The site on this target, a DUF7352 domain-containing protein from Agrobacterium, posed a problem of mixed chemistry. Its strands were rich in leucine and valine, while the adjoining loops carried charged and polar side chains interspersed with glycines. A binder would have to cover greasy surface without stranding polar groups that had been hydrogen bonded to water.

Target sequence: MAIAVHKQSIDLNKDVQSDSTVTLKLPPWSEILAIAEQEVGSGRLAVWYRCNPGLPSDCDRTIHVVGIGHPCPPKVKARYISTILLHGGSLVLHFFEEAA

The starting binder was a nanobody (VHH): EVQLLESGGGLVQAGDSLRLSCAASGRSFVLSRMGWFRQAPGKEREFVAAIEMFGPSTYYADSVKGRFTISRDNAKNTVYLQMNSLKPEDTAIYYCAALTRDSYSTTMYPSEVDYWGQGTQVTVSS

The two are predicted to dock like this:
Amino acid sequence: MAIAVHKQSIDLNKDVQSDSTVTLKLPPWSEILAIAEQEVGSGRLAVWYRCNPGLPSDCDRTIHVVGIGHPCPPKVKARYISTILLHGGSLVLHFFEEAA
Amino acid sequence: EVQLLESGGGLVQAGDSLRLSCAASGRSFVLSRMGWFRQAPGKEREFVAAIEMFGPSTYYADSVKGRFTISRDNAKNTVYLQMNSLKPEDTAIYYCAALTRDSYSTTMYPSEVDYWGQGTQVTVSS
């Protein structure tokens, strides 16, 4: 099966836990490529990833949502994914994936 | 646009507890730092407590640490202030506040607040 780019969604208003994390279920060995807001102002984000689409999406992947001035996961424990600008640029969120 | 509506104020005696609620309507509650301020007659509005977007990071004025607890229920778009061991100097109008912009401060200054509630009166008699 050829490797493909697939997409899942995060709703910032519903899916972010009180510890500022989101858990996604992806196929084994997937690579998260980017996170961005699909529709400006919606708070709904797209997460693009490379995967083998023949494998089931049953691996948990934890993403940290980090605001300016907030604690950031150490580099050894997290990989940077994306930065998004919200509210016309007045609110900036950074996204890091927790290392396995 | 965010609208904030406080409730739970009233008249109590020193040593009593009260729980204030702030219901938020409109968008971006989860993406907001929420806070409580209070204003006694003839005084400036002062910071009481704040809670970061999502939670669980909280911040308190020294005068209320250990007695007051701020919390949020993101599913209900509601922020709470649990006030224990109330003193007469806690008498004030309590205002809910929302900050929807970045801030490097761990507290909130009145000038940073994007949206205010209309306030709820708390009166603590001796």

Residues were numbered sequentially along each chain, with no antibody numbering scheme. Every structure and binding outcome here came from computation, and none was measured. Each trial was made on, and compared with, the best design so far, called the incumbent. The first incumbent was the starting nanobody, which could not be placed on the target with confidence.

## Trial 1: position 54

With asparagine in place of Phe54, in the binder's CDR2, the complex was predicted to be less stable. A large aromatic ring had given way to a small polar amide, so lost hydrophobic surface was a possible cause, but neither design had a reliable pose in which to check. The incumbent stayed.

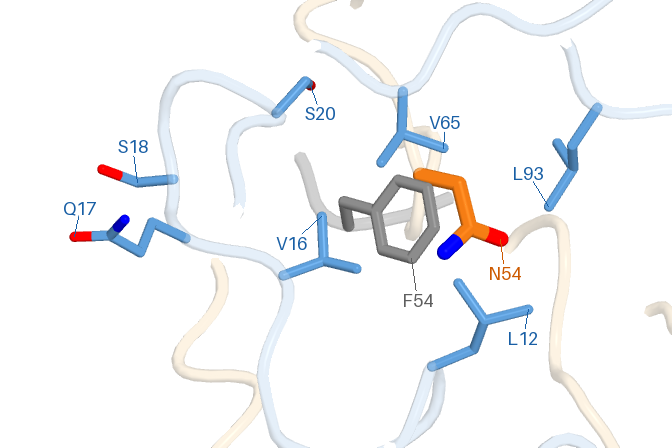
Asparagine in place of Phe54 near the target's Leu12, Val16, Val65 and Leu93, with the old side chain gray, the new one orange and target residues blue. The close-ups each come from a single predicted structure, whose polar contacts are dashed; some don't hold up in repeat predictions, and the text doesn't count them.

## Trial 2: position 104

Given proline in place of Tyr104, in CDR3, the binder was expected to bind about as strongly as before. Proline removes the aromatic ring and restricts the backbone, yet neither change registered clearly. The pose remained uncertain, and Tyr104 was kept.

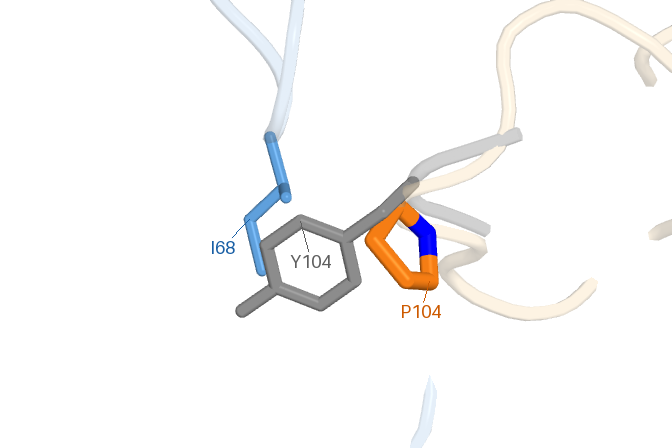
Proline in place of Tyr104, with the target's Ile68.

## Trial 3: position 54

In the computational screen, leucine in place of Phe54 was predicted to weaken binding. Unlike asparagine, leucine preserved the hydrophobic character, which suggested that the ring's size or flat shape also mattered. No trustworthy contacts were available to confirm this, and the substitution was dropped.

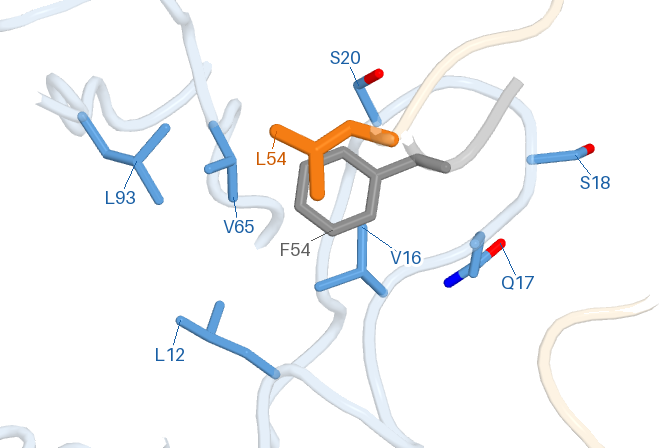
Leucine in place of Phe54, among the target's Leu12, Val16, Val65 and Leu93.

## Trial 4: position 31

Following the substitution of glutamate for Leu31, in CDR1, the modelled complex was less stable. A carboxylate is costly to bury without a partner, but with both poses uncertain, that explanation remained a guess. Leu31 stayed.

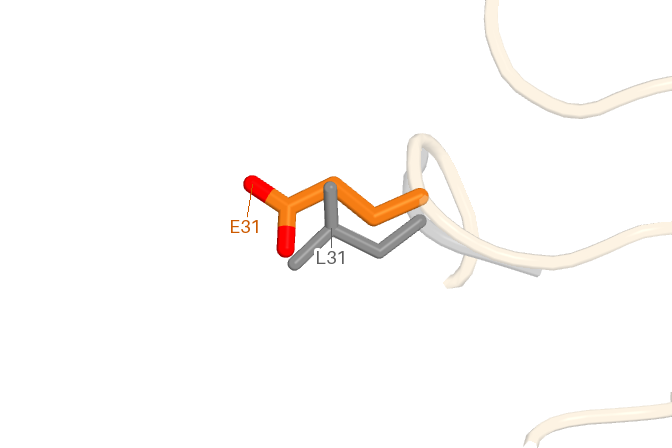
Glutamate in place of Leu31, with the old binder laid onto the new pose and no target residue close enough to draw.

## Trial 5: position 55

With threonine in place of Gly55, in CDR2, the binder was predicted to hold the target about as strongly as before. The model now showed a definite contact, with Thr55 resting against the target's His70. That brought no clear advantage, and the incumbent was unchanged.

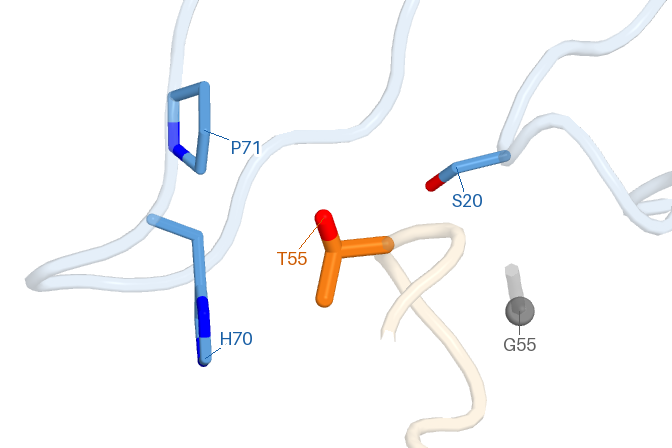
Threonine in place of Gly55 near the target's Ser20, His70 and Pro71, with the old binder laid onto the new pose.

## Trial 6: position 54

Serine in place of Phe54 was predicted to weaken binding, and the pose remained unresolved. An amide, a branched hydrocarbon and now a small hydroxyl had all fallen short of phenylalanine, consistent with a preference for a large aromatic group. Phe54 was retained.

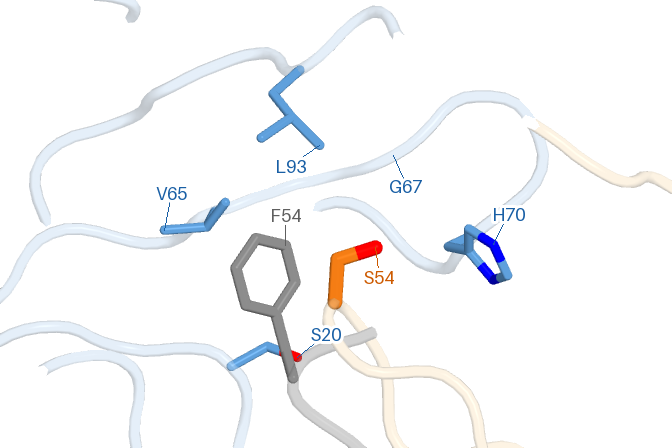
Serine in place of Phe54 near the target's Ser20, Val65 and Leu93, with the old binder laid onto the new pose.

## Trial 7: positions 52 and 102

With threonine in place of Glu52 in CDR2 and methionine in place of Asp102 in CDR3, the computed complex was less stable. Both substitutions removed a negative charge from the binder. Their effects could not be separated, there was no dependable pose to interpret, and neither was kept.

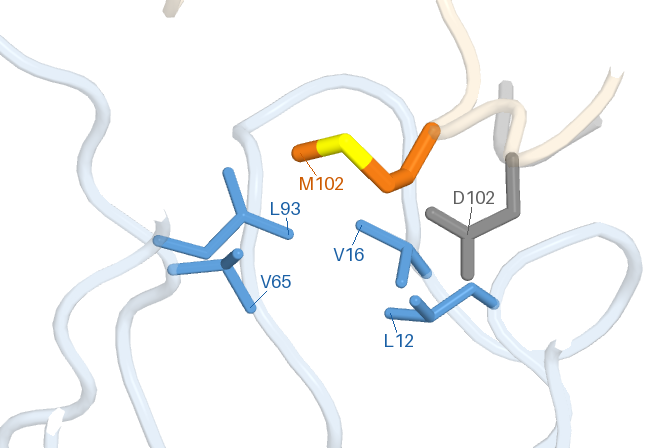
Methionine in place of Asp102 near the target's Leu12, Val16, Val65 and Leu93, with the old binder laid onto the new pose.

## Trial 8: position 55

Carrying leucine in place of Gly55, the binder was expected to bind about as strongly as the incumbent. The longer side chain lay against the target's Pro71 as well as His70. As with threonine, covering this part of the loop was apparently insufficient by itself, and Gly55 stayed.

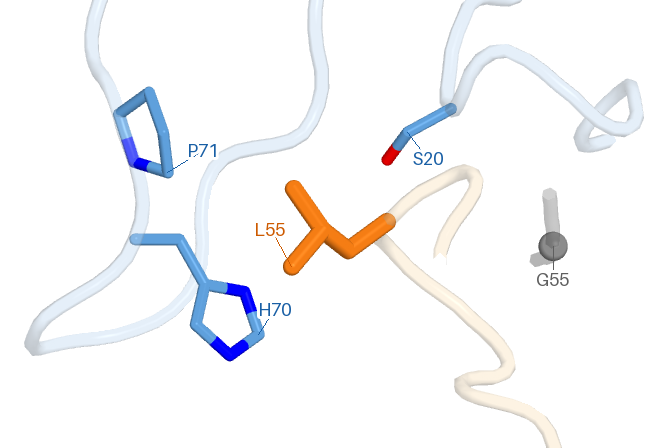
Leucine in place of Gly55 near the target's His70 and Pro71, with the old binder laid onto the new pose.

## Trial 9: positions 31 and 55

In the screen, histidine in place of Leu31 together with alanine in place of Gly55 was predicted to strengthen binding. Where the incumbent's pose had been uncertain, His31 now grazed the target's Asn13 and Ala55 sat against its His70. Histidine offered a polar ring beside a polar loop, and alanine may have steadied CDR2, although threonine and leucine there had brought no gain. Neither substitution was tested alone, so the credit went to the pair, and this design became the incumbent.

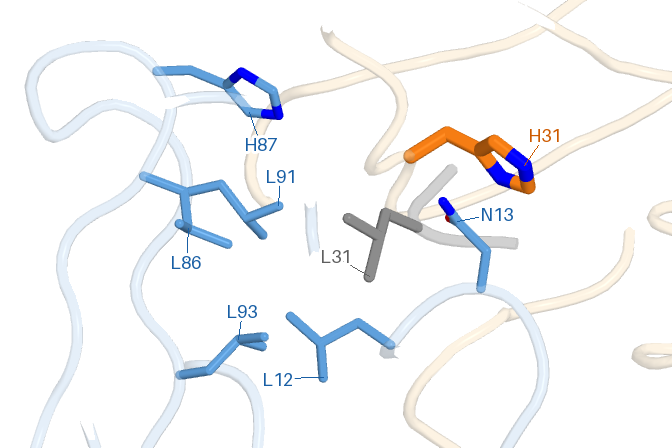
Histidine in place of Leu31, with the target's Leu12, Asn13, His87 and Leu91.

## Trial 10: position 29

Following the substitution of arginine for Phe29, in CDR1, the complex was predicted to be more stable. Phe29 had engaged the target through a hydrogen bond from its own backbone to Asn13. Arg29 kept that bond and also lay against the target's His87. Its long, flexible side chain probably reached surface that the phenyl ring had missed, while its charged tip would suit a polar loop. Arg29 was carried forward.

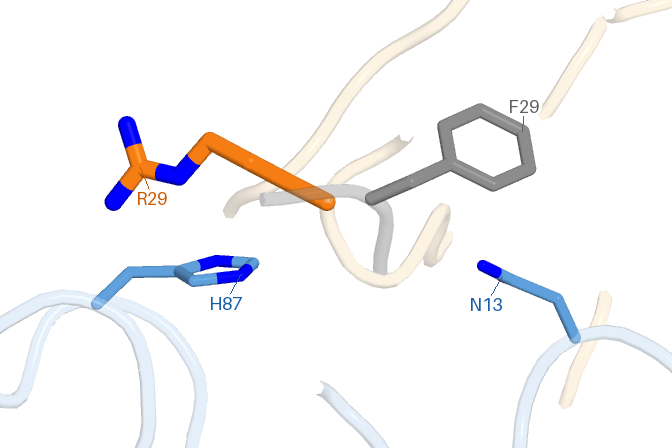
Arginine in place of Phe29, with the target's Asn13 and His87.

## Trial 11: position 32

With methionine in place of Ser32, in CDR1, the binder was predicted to bind much more weakly. Both side chains touched the target's Leu91, so the contacts did not explain the loss. Methionine might seem the better partner for leucine, but there may have been room only for a small residue. Ser32 stayed.

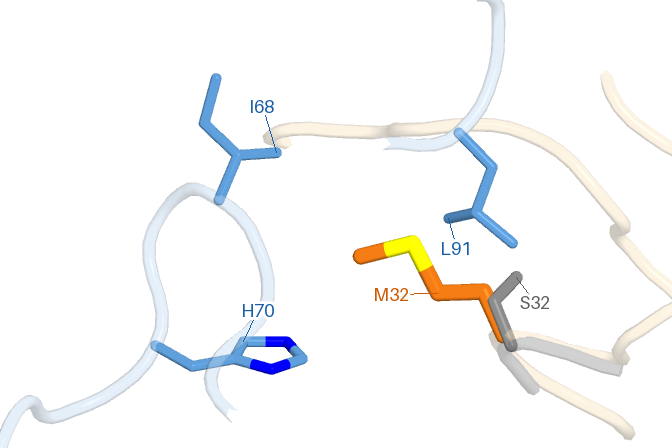
Methionine in place of Ser32, with the target's Ile68, His70 and Leu91.

## Trial 12: position 28

Tyrosine in place of Ser28, in CDR1, was predicted to strengthen binding. Serine had only brushed the target's Asn13. Tyrosine spread across Asp11, Asn13, Gly43 and Arg44, and hydrogen bonded to Asp11 and the backbone of Leu12. A broad ring tipped with a hydroxyl seemed well suited to spanning these loops while satisfying their polar groups. Nearby, the binder's Val30 gained contact with the target's Gly43 and lost a backbone hydrogen bond to His87. This design became the incumbent.

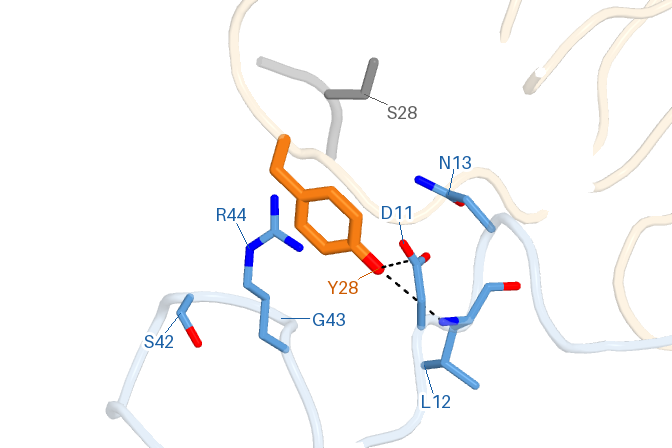
Tyrosine in place of Ser28, with the target's Asp11, Leu12, Asn13, Gly43 and Arg44.

## Trial 13: position 53

With tryptophan in place of Met53, in CDR2, the modelled complex was about equally stable. Methionine had skimmed the target's Val16 and Ser20. Tryptophan instead leaned on Asn13 and hydrogen bonded to its backbone, while the binder's His31 gained packing and a hydrogen bond with the same asparagine. The cost of accommodating the indole or desolvating polar groups may have cancelled these additions. Met53 was kept.

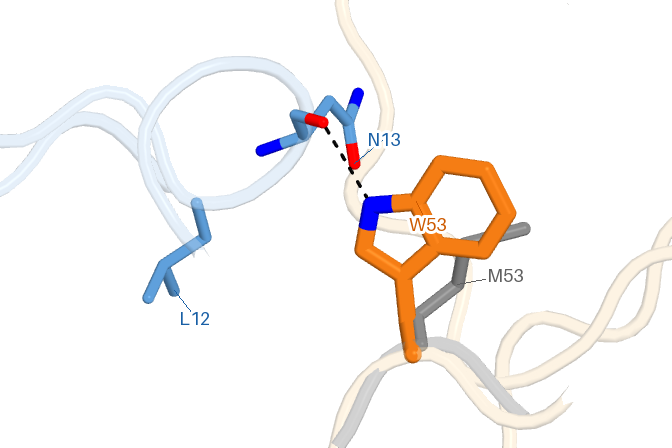
Tryptophan in place of Met53, with the target's Leu12 and Asn13.

## Trial 14: position 30

Given alanine in place of Val30, in CDR1, the binder was expected to bind far more weakly. Valine had nestled among the target's Leu12, Gly43, Leu86 and Leu91, and with alanine the binder could no longer be positioned reliably. Trimming valine's methyl branches probably left this hydrophobic pocket underfilled and removed an anchor. The incumbent stood.

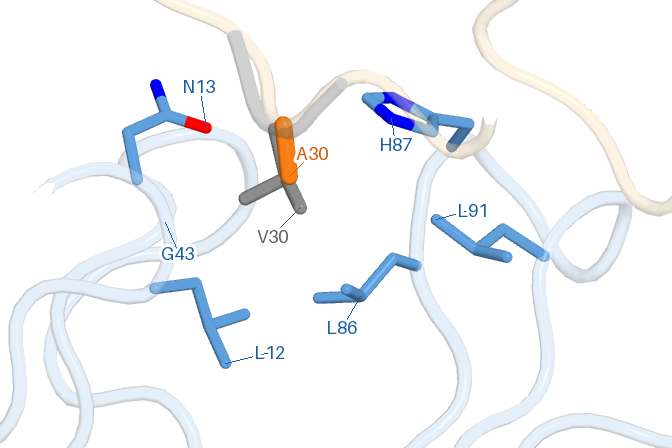
Alanine in place of Val30, with the target's Leu12, Gly43, Leu86 and Leu91.

## Trial 15: positions 28 and 102

In the screen, threonine in place of Tyr28 combined with glutamine in place of Asp102 was predicted to weaken binding greatly. Thr28 only grazed the target's Asn13 and Ser42, without tyrosine's hydrogen bonds or broad coverage. Gln102 kept the backbone pairing with the target's Ser90 and gained a hydrogen bond to His70, but lost aspartate's contact with Leu91 and its bond to the Val92 backbone.

At the target's His87, the binder's Arg29 and the Val30 backbone gained hydrogen bonds, while the Thr100 backbone lost its bond. Either substitution could have caused the decline, and both were discarded.

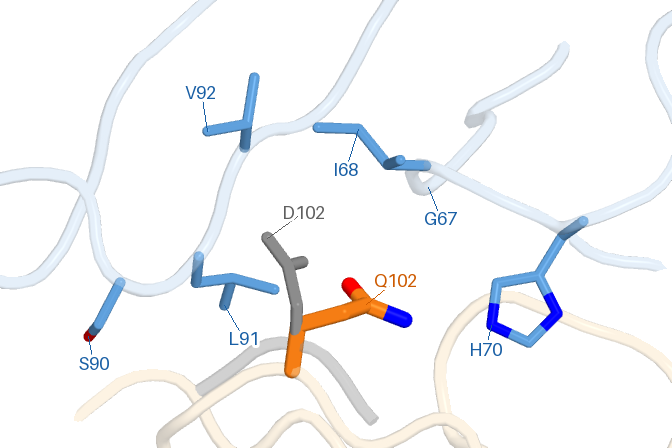
Glutamine in place of Asp102, with the target's His70, Ser90, Leu91 and Val92.

## Trial 16: position 30

Following the substitution of isoleucine for Val30, the computed complex was much less stable. Isoleucine met the same target residues, Leu12, Gly43, Leu86 and Leu91. However, the binder's Tyr28 lost its packing against Asp11 and Arg44 and its hydrogen bond to the Leu12 backbone, while the backbone of the binder's Ser103 gained a bond to the target's His70. The extra carbon plausibly shifted CDR1. Taken with the alanine result, this suggested a pocket closely matched to valine, which was retained.

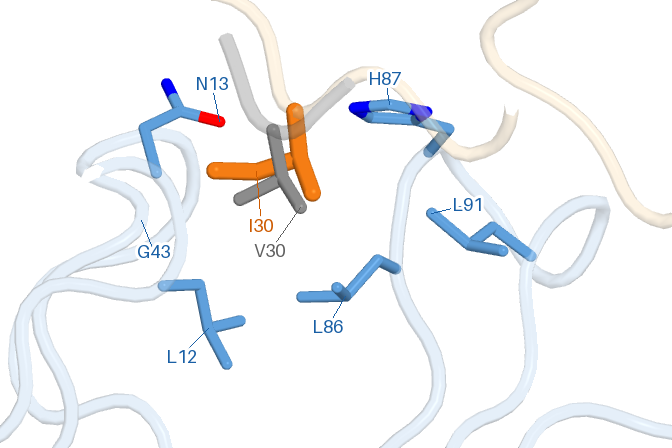
Isoleucine in place of Val30, with the target's Leu12, Gly43, Leu86 and Leu91.

## Trial 17: position 104

With arginine in place of Tyr104, the binder was predicted to bind about as strongly as before. Tyrosine had rested on the target's Ile68 and Gly69, which arginine only just reached. Proline had also made little difference in the starting design, so this contact appeared to contribute little. The incumbent kept Tyr104.

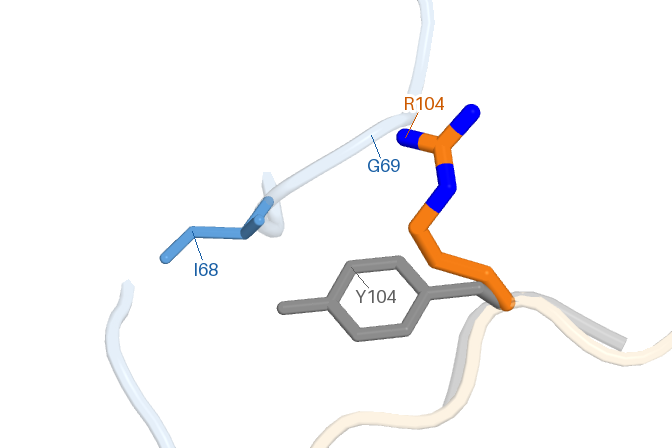
Arginine in place of Tyr104, with the target's Ile68 and Gly69.

## Trial 18: positions 28 and 103

Arginine in place of Tyr28, together with threonine in place of Ser103 in CDR3, was predicted to weaken binding. Arginine might have paired with the target's Asp11, but it only brushed that residue, Asn13 and Gly41, and tyrosine's hydrogen bonds were gone. Ser103 had lightly touched the target's Ile68 and His70, and Thr103 touched only His70. The binder's Val30 regained its backbone hydrogen bond to His87. Losing tyrosine seemed the likelier cause, although the pairing left that unproven. Neither substitution was adopted.

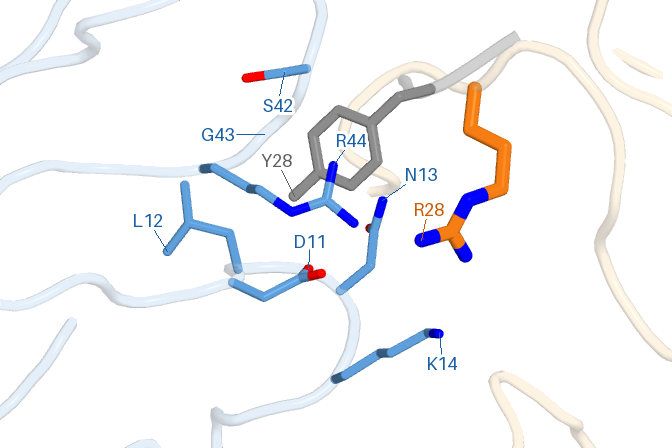
Arginine in place of Tyr28, with the target's Asp11, Asn13 and Arg44.

## The resulting design

The best design overall came from trial 12 and differed from the start by Tyr28, Arg29, His31 and Ala55. It was predicted to bind far better than the starting nanobody, with moderate confidence in the modelled interface.

Final sequence: EVQLLESGGGLVQAGDSLRLSCAASGRYRVHSRMGWFRQAPGKEREFVAAIEMFAPSTYYADSVKGRFTISRDNAKNTVYLQMNSLKPEDTAIYYCAALTRDSYSTTMYPSEVDYWGQGTQVTVSS

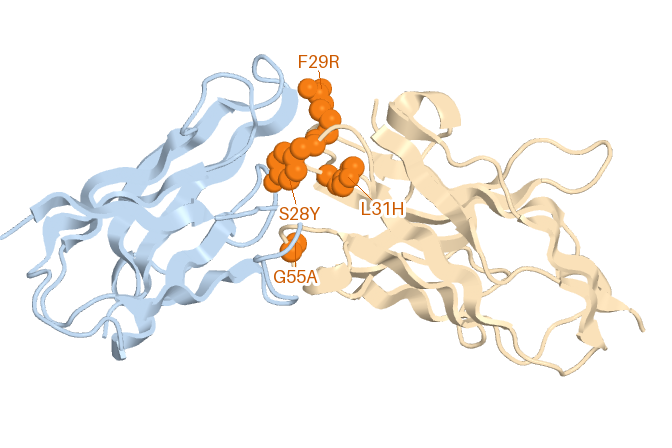
The whole final complex, with the target pale blue, the binder pale orange and the side chains that differ from the start as orange spheres.

## What the target asked of a binder

The predictions favored a closely fitted CDR1. Binder position 30 called for valine among the target's Leu12, Leu86 and Leu91. Position 28 was best served by tyrosine, whose ring and hydrogen bonds suited the loops around Asp11 and Arg44. Arginine was preferred at 29, beside the target's His87, and small serine at 32. His31 and Ala55 were supported only as a pair.

In CDR2, the predictions favored aromatic Phe54, which in the final model lay among the target's Leu12, Val16, Val65 and Leu93. In CDR3, Asp102 bonded to the target's backbone at Ser90 and Val92 and seemed worth keeping, though it was never changed alone. The binder's Thr100 and Arg101 met the target's His87 and Ser90, respectively, and framework residues Arg72 and Asn74 bonded to the backbone of the loop carrying Val16, but these positions went untested.

The predictions argued against shrinking or enlarging Val30, adding bulk at 32, putting glutamate at 31, or giving up the rings at 28 and 54. Positions 53 and 104 tolerated the changes tried without benefiting. Added contacts alone did not ensure a predicted gain, and the designs that fared best appeared to match each side chain's size and polarity to its own patch of the target.